The target is a cysteine-rich CPCC domain-containing protein from Myxococcales.

Target sequence: MARRRRTYQREHREDDRRSPEETALLREHAERRRAFEDALEASNTLHGKELCPCCGLPTLTSRGDYETCVVCLWEDAGGEGDPRRVAPPNYVSLERARIAVAAHLRAYEAVHGGLLRGGVDPLVRAIKRFEGRLSRAEAALDRDDFAANLAQILSA

Starting nanobody, numbered sequentially along the chain like the target: QVQLVESGGGLVQAGGSLRLSCAASGFTSRIRYAYWYRQAPGKEREWVAAIDVGTGYSRYADSVKGRFTISRDNAKNTVYLQMNSLKPEDTAVYYCNVFAILALGEYEFYWGQGTQVTVSA

The predicted pose of the binder on its target:
Amino acid sequence: MARRRRTYQREHREDDRRSPEETALLREHAERRRAFEDALEASNTLHGKELCPCCGLPTLTSRGDYETCVVCLWEDAGGEGDPRRVAPPNYVSLERARIAVAAHLRAYEAVHGGLLRGGVDPLVRAIKRFEGRLSRAEAALDRDDFAANLAQILSA
Amino acid sequence: QVQLVESGGGLVQAGGSLRLSCAASGFTSRIRYAYWYRQAPGKEREWVAAIDVGTGYSRYADSVKGRFTISRDNAKNTVYLQMNSLKPEDTAVYYCNVFAILALGEYEFYWGQGTQVTVSA
């Protein structure tokens, strides 16, 4: 059983201490990202999507443009070379964010089944529909509960 | 102070029923998912059922499908496991587990202390 809570006020590099559970969650992040990469490559549709470095889902249009992932709220500044660095814009390290998001996606999939059960194309279409609703102010991102954003995507 | 309290366990004859409760208190975050697990003597803990607390969508392990039902009462912040047609193989300590979502980089994951279910032949 694990509970994680962090607040960071200035730039620094976190210690490399990890529990076995956190190590497993990081492994799941990598596996999920690889599965989505493989699924996009195998698709007959040009999706125009890049994988978010935090959640591994196809939520970005390009890398390094400070685009906000609509699933996990990570703002992508592009760099993945120091995953323990805590700095703007997110003020949480990529490693910590990956762990928390991987825990959420594991919990989601235990209830709803895998995000690739119907293939990648339906998920990308759902993401694009939600992006359209955001641009028309017919929906809003939930900054305090990123799980609500995935639920909004999949219910639209 | 966060608490999960399981109740409703006990001794029952095969073919009988029990209803487990998991009452949650002291949470400041939204509980998003809840789960029941069980652990029989000498075995690893295994997943039994899961529910999306917001929507009510639920899933079950194959070994309990059709016999067990997970449900919730959001007003009471409580999750239930209705166990019907109980078999001696269902004998275990049953654990409630909840997952709550916070901000980016933060989550909460809590376990109850467990409640014993014993099914006699």

All structures and effects described here come from computation, not from experiment.

The first step makes the mutation L104R in the nanobody's CDR3, and predicted binding is greatly improved. The leucine lay against target W74, V92 and A97. The arginine leaves that hydrophobic patch and hydrogen-bonds through its backbone to target D144, while neighbouring binder G105 gains backbone hydrogen bonds to target H104 and D144. In CDR1, binder Y33 loses its hydrogen bond to target H104. Since the new CDR3 bonds use the main chain, the benefit may come from how the loop sits more than from the added charge. This design becomes the template, the best design so far, on which further mutations are made.

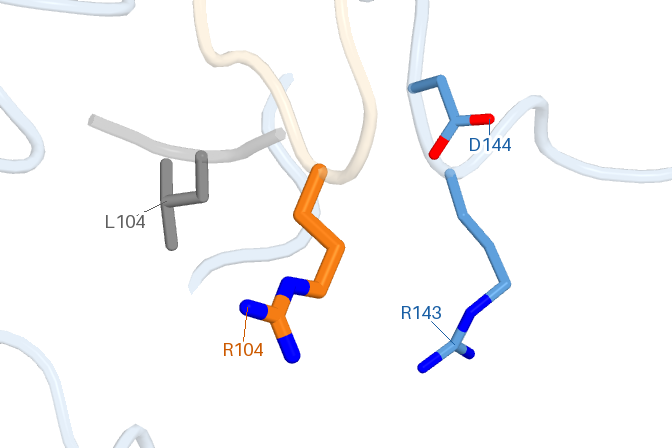
L104R near target R143 and D144, with the old binder laid onto the new pose, the old side chain in gray, the new one in orange and target residues in blue. Throughout, dashed lines are the polar contacts of just the one model drawn; the text goes by what most predictions agree on, which may be fewer bonds.

Next comes F99H, also in CDR3, and the predicted effect is strongly negative. Binder F99 rests on A103, H104 and A107 of a target helix, whereas the histidine variant cannot be placed on the target with confidence. A smaller, more polar ring is probably a poor partner for the alanine methyl groups. The template keeps F99.

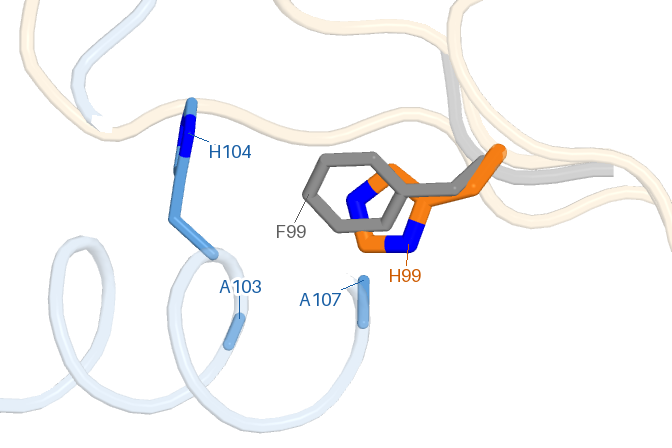
F99H laid onto the earlier design's pose, beside target A103, H104 and A107.

The pair Y57V/F99Y is far inferior by the score and is discarded. In CDR2, binder Y57 covered target V111 and H112, but the short valine reaches only H112. Binder Y99 gains a hydrogen bond to target H104 but gives up target A103, and the backbone bonds of binder G105 disappear. Either mutation could be responsible, and the new hydrogen bond does not make up for the losses.

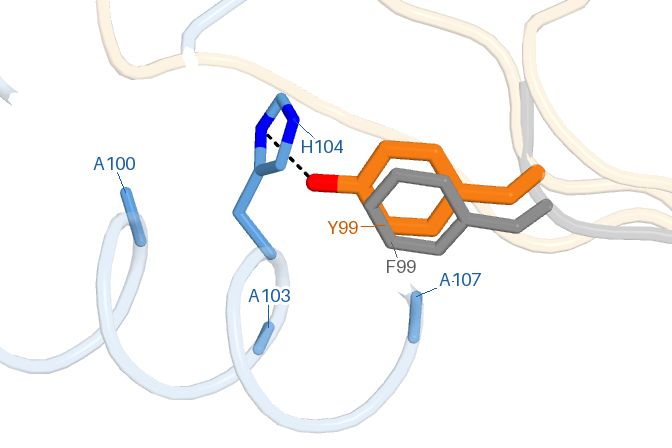
F99Y with target A100, A103, H104 and A107.

With Y35N in CDR1, predicted binding is reduced. The binder's tyrosine hydrogen-bonds to the backbone of target A107 and leans on target A110 and V111. Asparagine can also donate a hydrogen bond, but it seems too short to deliver one here and only grazes A110. Y35 stays.

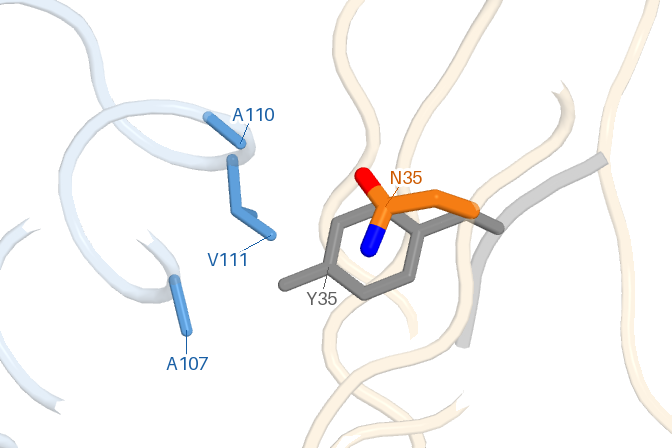
Y35N with target A107, A110 and V111.

Y35L puts a hydrophobic side chain at the same position, with a large negative predicted effect. The leucine touches target A107 but keeps neither the hydrogen bond nor the contacts with A110 and V111. The nanobody settles differently, and binder R104 loses its backbone bond to target D144. Hydrophobicity alone apparently cannot replace the tyrosine, and the template is unchanged.

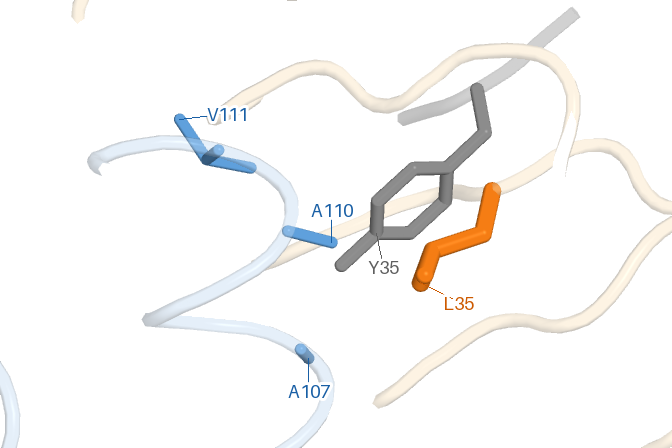
Y35L beside target A107, A110 and V111.

The following step, Y35I, is far inferior to the template by the score and is dropped. Isoleucine makes only a faint contact with target A110, and binder G105 loses its bond to target H104. All three replacements are shorter than tyrosine and lack its flat ring, which suggests that reach and shape matter at binder position 35.

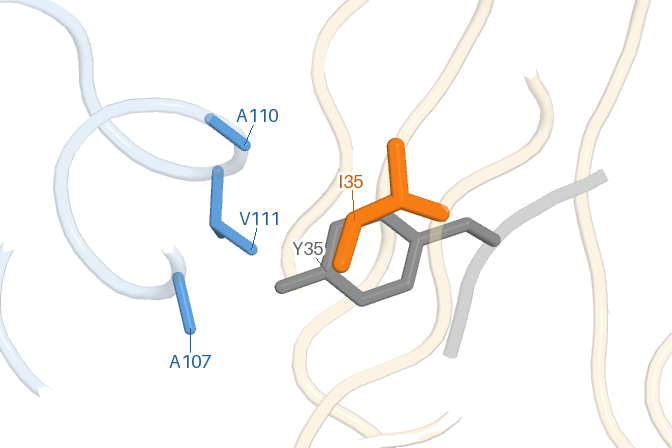
Y35I with target A107, A110 and V111.

Y33E, nearby in CDR1, sharply reduces predicted binding. Binder Y33 sits against target A107, Y108, V111 and A147, a largely nonpolar surface. With glutamate there, no reliable binding mode emerges. Burying a carboxylate on this surface would probably cost it its bound water with little in return, so the mutation is not kept.

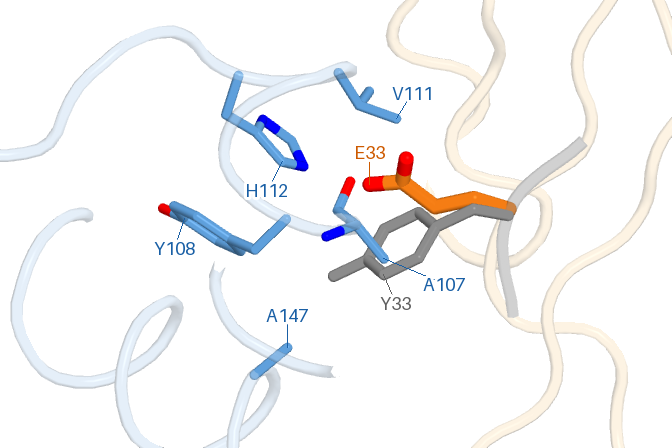
Y33E laid onto the earlier design's pose, with target A107, Y108, V111, H112 and A147.

For L102I in CDR3, the predicted effect is negative. The binder's leucine only brushed target D144, and the isoleucine has no lasting contact with the target. However, binder G105 loses both of its backbone hydrogen bonds. Isoleucine branches closer to the main chain and may alter the shape of the loop, which would let a residue matter despite little direct contact. L102 is retained.

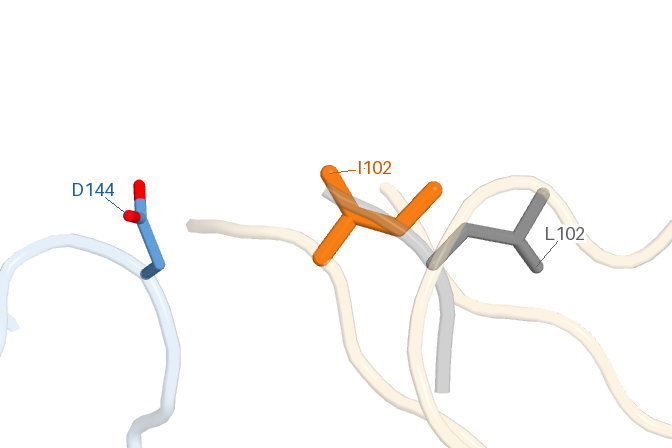
L102I near target D144.

S58T/R104P is much inferior by the score and is set aside. Binder position 58 makes no consistent target contact as either serine or threonine. At binder position 104, the backbone bond to target D144 gives way to a glancing touch, and the bonds from binder G105 go too. Proline has no backbone NH and restricts the loop, making it the likelier cause, although the two mutations are not tested separately.

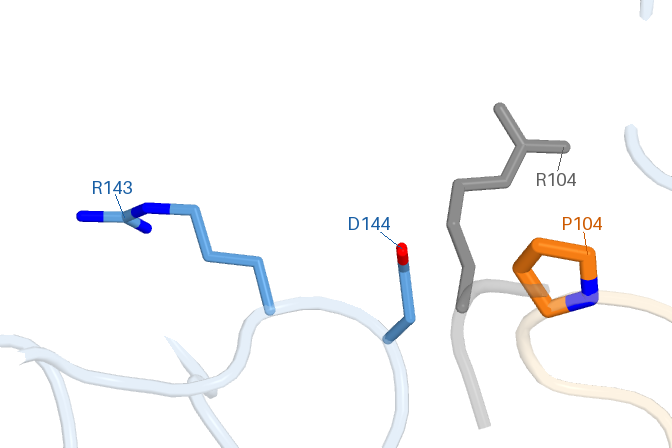
R104P with target R143 and D144.

Y33F removes a single hydroxyl group, and predicted binding is improved. The binder's phenylalanine meets the same target residues as the tyrosine: A107, Y108, V111 and A147. The contacts therefore do not explain the gain. One possibility is that the hydroxyl, without its target partner since the first step, was costly to bury. The template now carries F33 and R104.

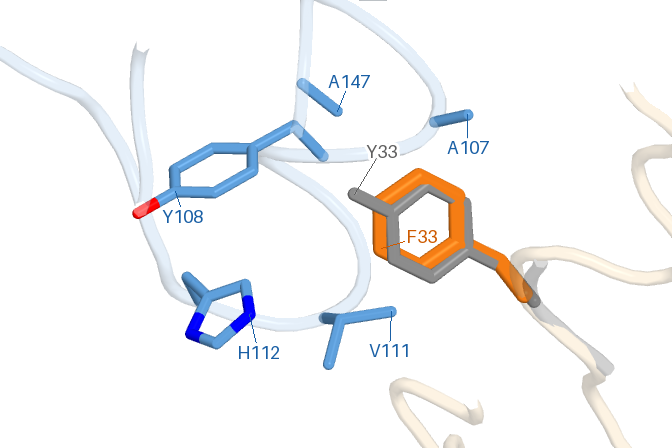
Y33F among target A107, Y108, V111, H112 and A147.

Under Y35F/Y57W, predicted binding is essentially unchanged. Binder F35 cannot hydrogen-bond to target A107 but still contacts A110 and V111, while binder W57 keeps target H112 and loses V111. Set beside the earlier replacements at position 35, this suggests that the ring matters more than the hydroxyl, though the two mutations could be offsetting each other. The template keeps both tyrosines.

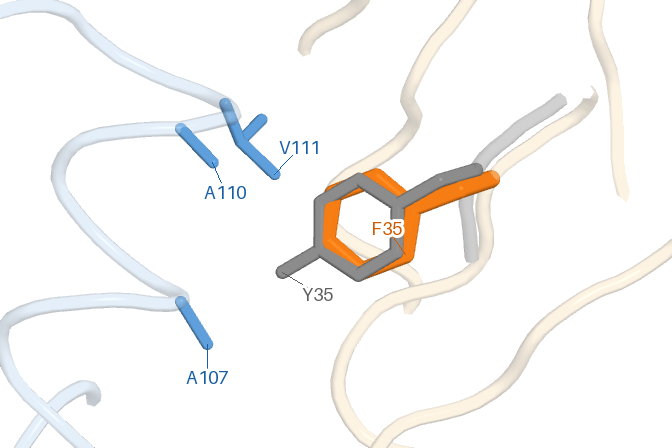
Y35F with target A107, A110 and V111.

R104Y/G105F places two aromatic residues in CDR3 and is superior by the score. Binder R104 lay close to the like charge of target R143. The tyrosine removes that pairing, lies against target L73, R143 and F146, and hydrogen-bonds to the backbone of target C72 and L73, all while preserving the backbone bond to D144.

Binder F105 trades the glycine's hydrogen bonds for a hydrophobic pocket formed by target C54, W74, V92, A97, A100, V101 and F146. This pocket includes the patch vacated in the first step. Either mutation or both could account for the gain, and both join F33 in the template.

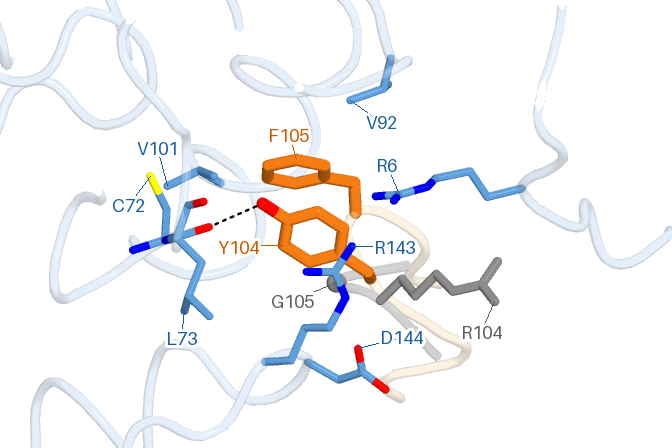
R104Y/G105F with target R6, C72, L73, V92, V101, R143 and D144.

Enlarging the new ring with F105W has a negative predicted effect. The tryptophan still contacts target C54, W74, V92, A97 and V101, but no longer A100 or F146. Next door, binder Y104 loses its hydrogen bonds to target L73 and D144. The bulkier ring appears to fit less well and to disturb its neighbour, so F105 remains.

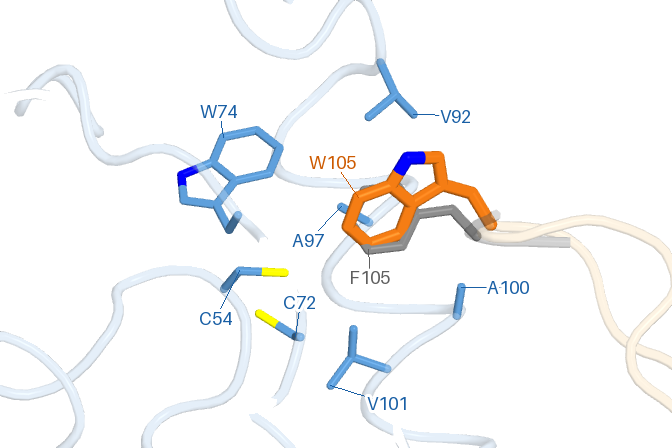
F105W with target C54, C72, W74, V92, A97, A100 and V101.

F99I greatly reduces predicted binding and is not adopted. Where the binder's phenylalanine lay firmly against target A103, H104 and A107, isoleucine hardly reaches them. Contacts also fall away elsewhere, including the bond from binder Y104 to target C72. Together with the histidine result, this suggests that position 99 needs both the size and the nonpolar face of a phenyl ring.

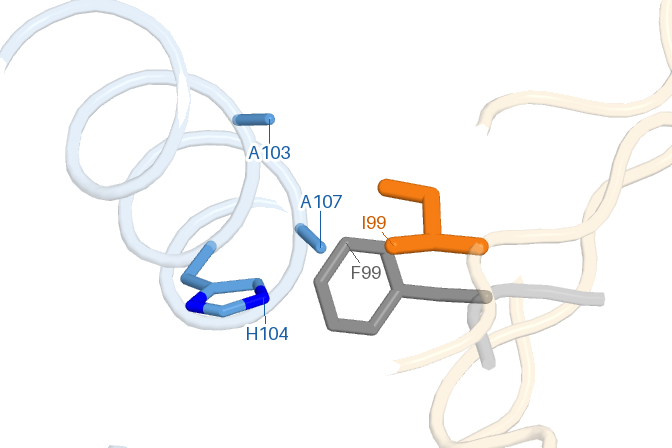
F99I beside target A103, H104 and A107.

The predicted effect of F33Q is strongly negative. Of the target residues that binder F33 covered, glutamine retains only A107, losing Y108, V111 and A147. The nanobody moves on the target, and binder Y35 and R59 lose their contacts with target V111. Glutamine is uncharged, so the earlier trouble with glutamate probably involves the missing ring as well as the charge. The template keeps F33.

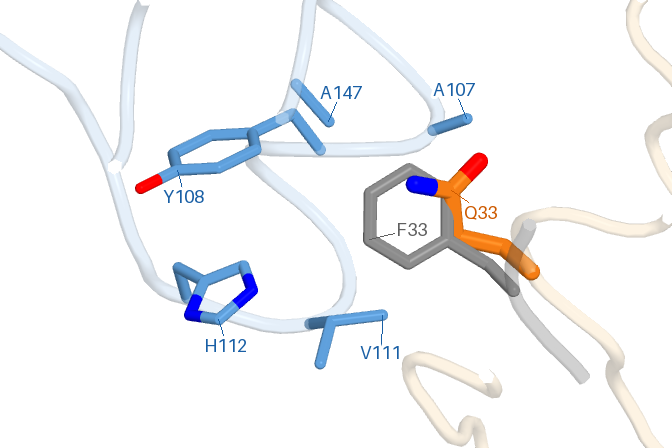
F33Q with target A107, Y108, V111, H112 and A147.

The double mutation R32E/Y107F is far inferior by the score and is not carried forward. Binder R32 formed a salt bridge with target D145. Glutamate gains a hydrogen bond to target H104 but places a negative charge beside that aspartate. Binder F107 touches target I99, A100 and A103 just as the tyrosine did, while binder Y104 loses its bond to target D144. Charge repulsion is the more plausible cause, but a role for the lost hydroxyl cannot be excluded.

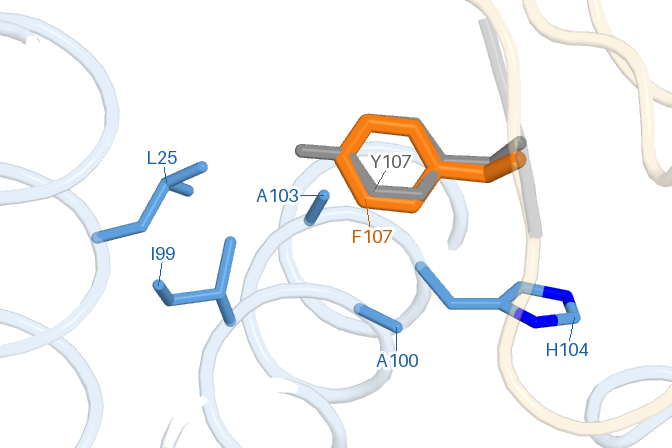
Y107F with target L25, I99, A100, A103 and H104.

With Y57K/E106D, predicted binding is much reduced, and the template stands. Binder K57 still touches target V111 and H112, and binder position 106 has no persistent target contact before or after. The losses appear elsewhere: binder Y35 and R59 let go of target V111, and binder Y104 loses its bond to target C72. The contacts at the mutated sites do not show why, or which mutation is responsible.

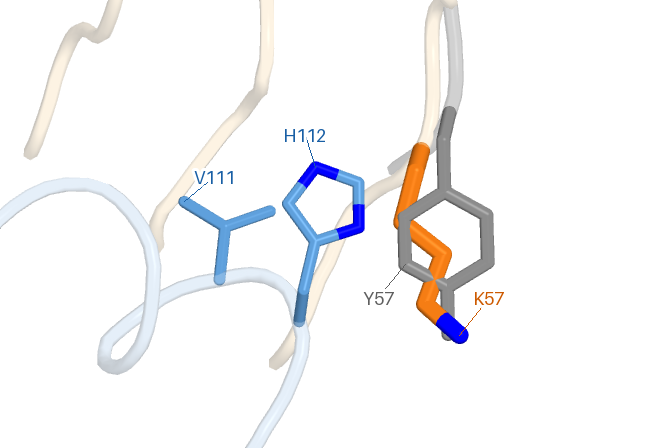
Y57K with target V111 and H112.

F33E has a large negative predicted effect and is rejected. The glutamate abandons target A107, Y108, V111 and A147 and forms a salt bridge with target R106 as the nanobody repositions. Binder Y107 finds new hydrogen bonds to target E22 and R96, but binder Y35 and D52 lose theirs to target A107 and H112. The new polar contacts seem a poor exchange for the aromatic packing.

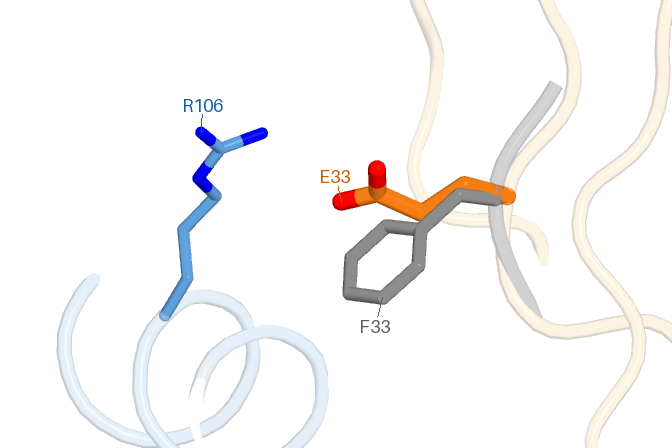
F33E with target R106, the old binder laid onto the new pose.

The best design overall is the template from the R104Y/G105F step. It differs from the starting nanobody by Y33F/L104Y/G105F, has a confidently modelled interface, and is far superior to the start by the score.

Final sequence: QVQLVESGGGLVQAGGSLRLSCAASGFTSRIRFAYWYRQAPGKEREWVAAIDVGTGYSRYADSVKGRFTISRDNAKNTVYLQMNSLKPEDTAVYYCNVFAILAYFEYEFYWGQGTQVTVSA

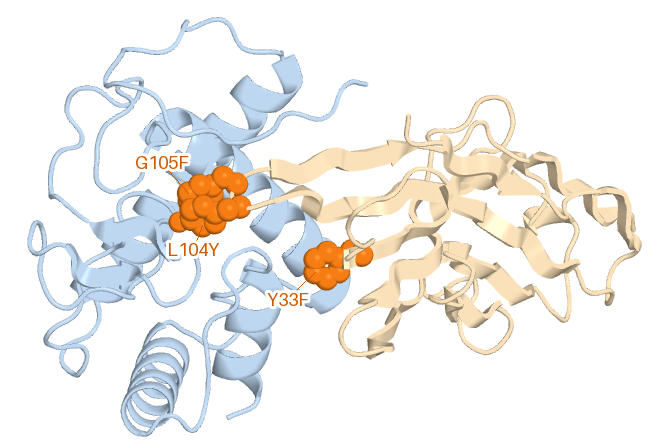
The whole final complex, with the target in pale blue, the binder in pale orange and the side chains that differ from the start as orange spheres.

The predictions favor a binder that covers the target helix from A103 to H112 with aromatic rings. Phenylalanine is preferred at binder positions 33 and 99, and position 35 appears to need a ring long enough to reach target V111. In CDR3, the favored combination is Y104, bonded to the target backbone at C72 and L73, with F105 in the pocket around target W74, V92 and V101. Binder Y57 and Y107 add packing, while binder R30 and R32 complement target D145, although none of these is tested alone.

The predictions disfavor polar or charged residues at binder position 33, shorter side chains at 35 and 99, and tryptophan at 105. Less certainly, they argue against an acidic residue at 32 and against loop mutations, such as isoleucine at 102 or proline at 104, that disturb the backbone hydrogen bonds between CDR3 and target D144.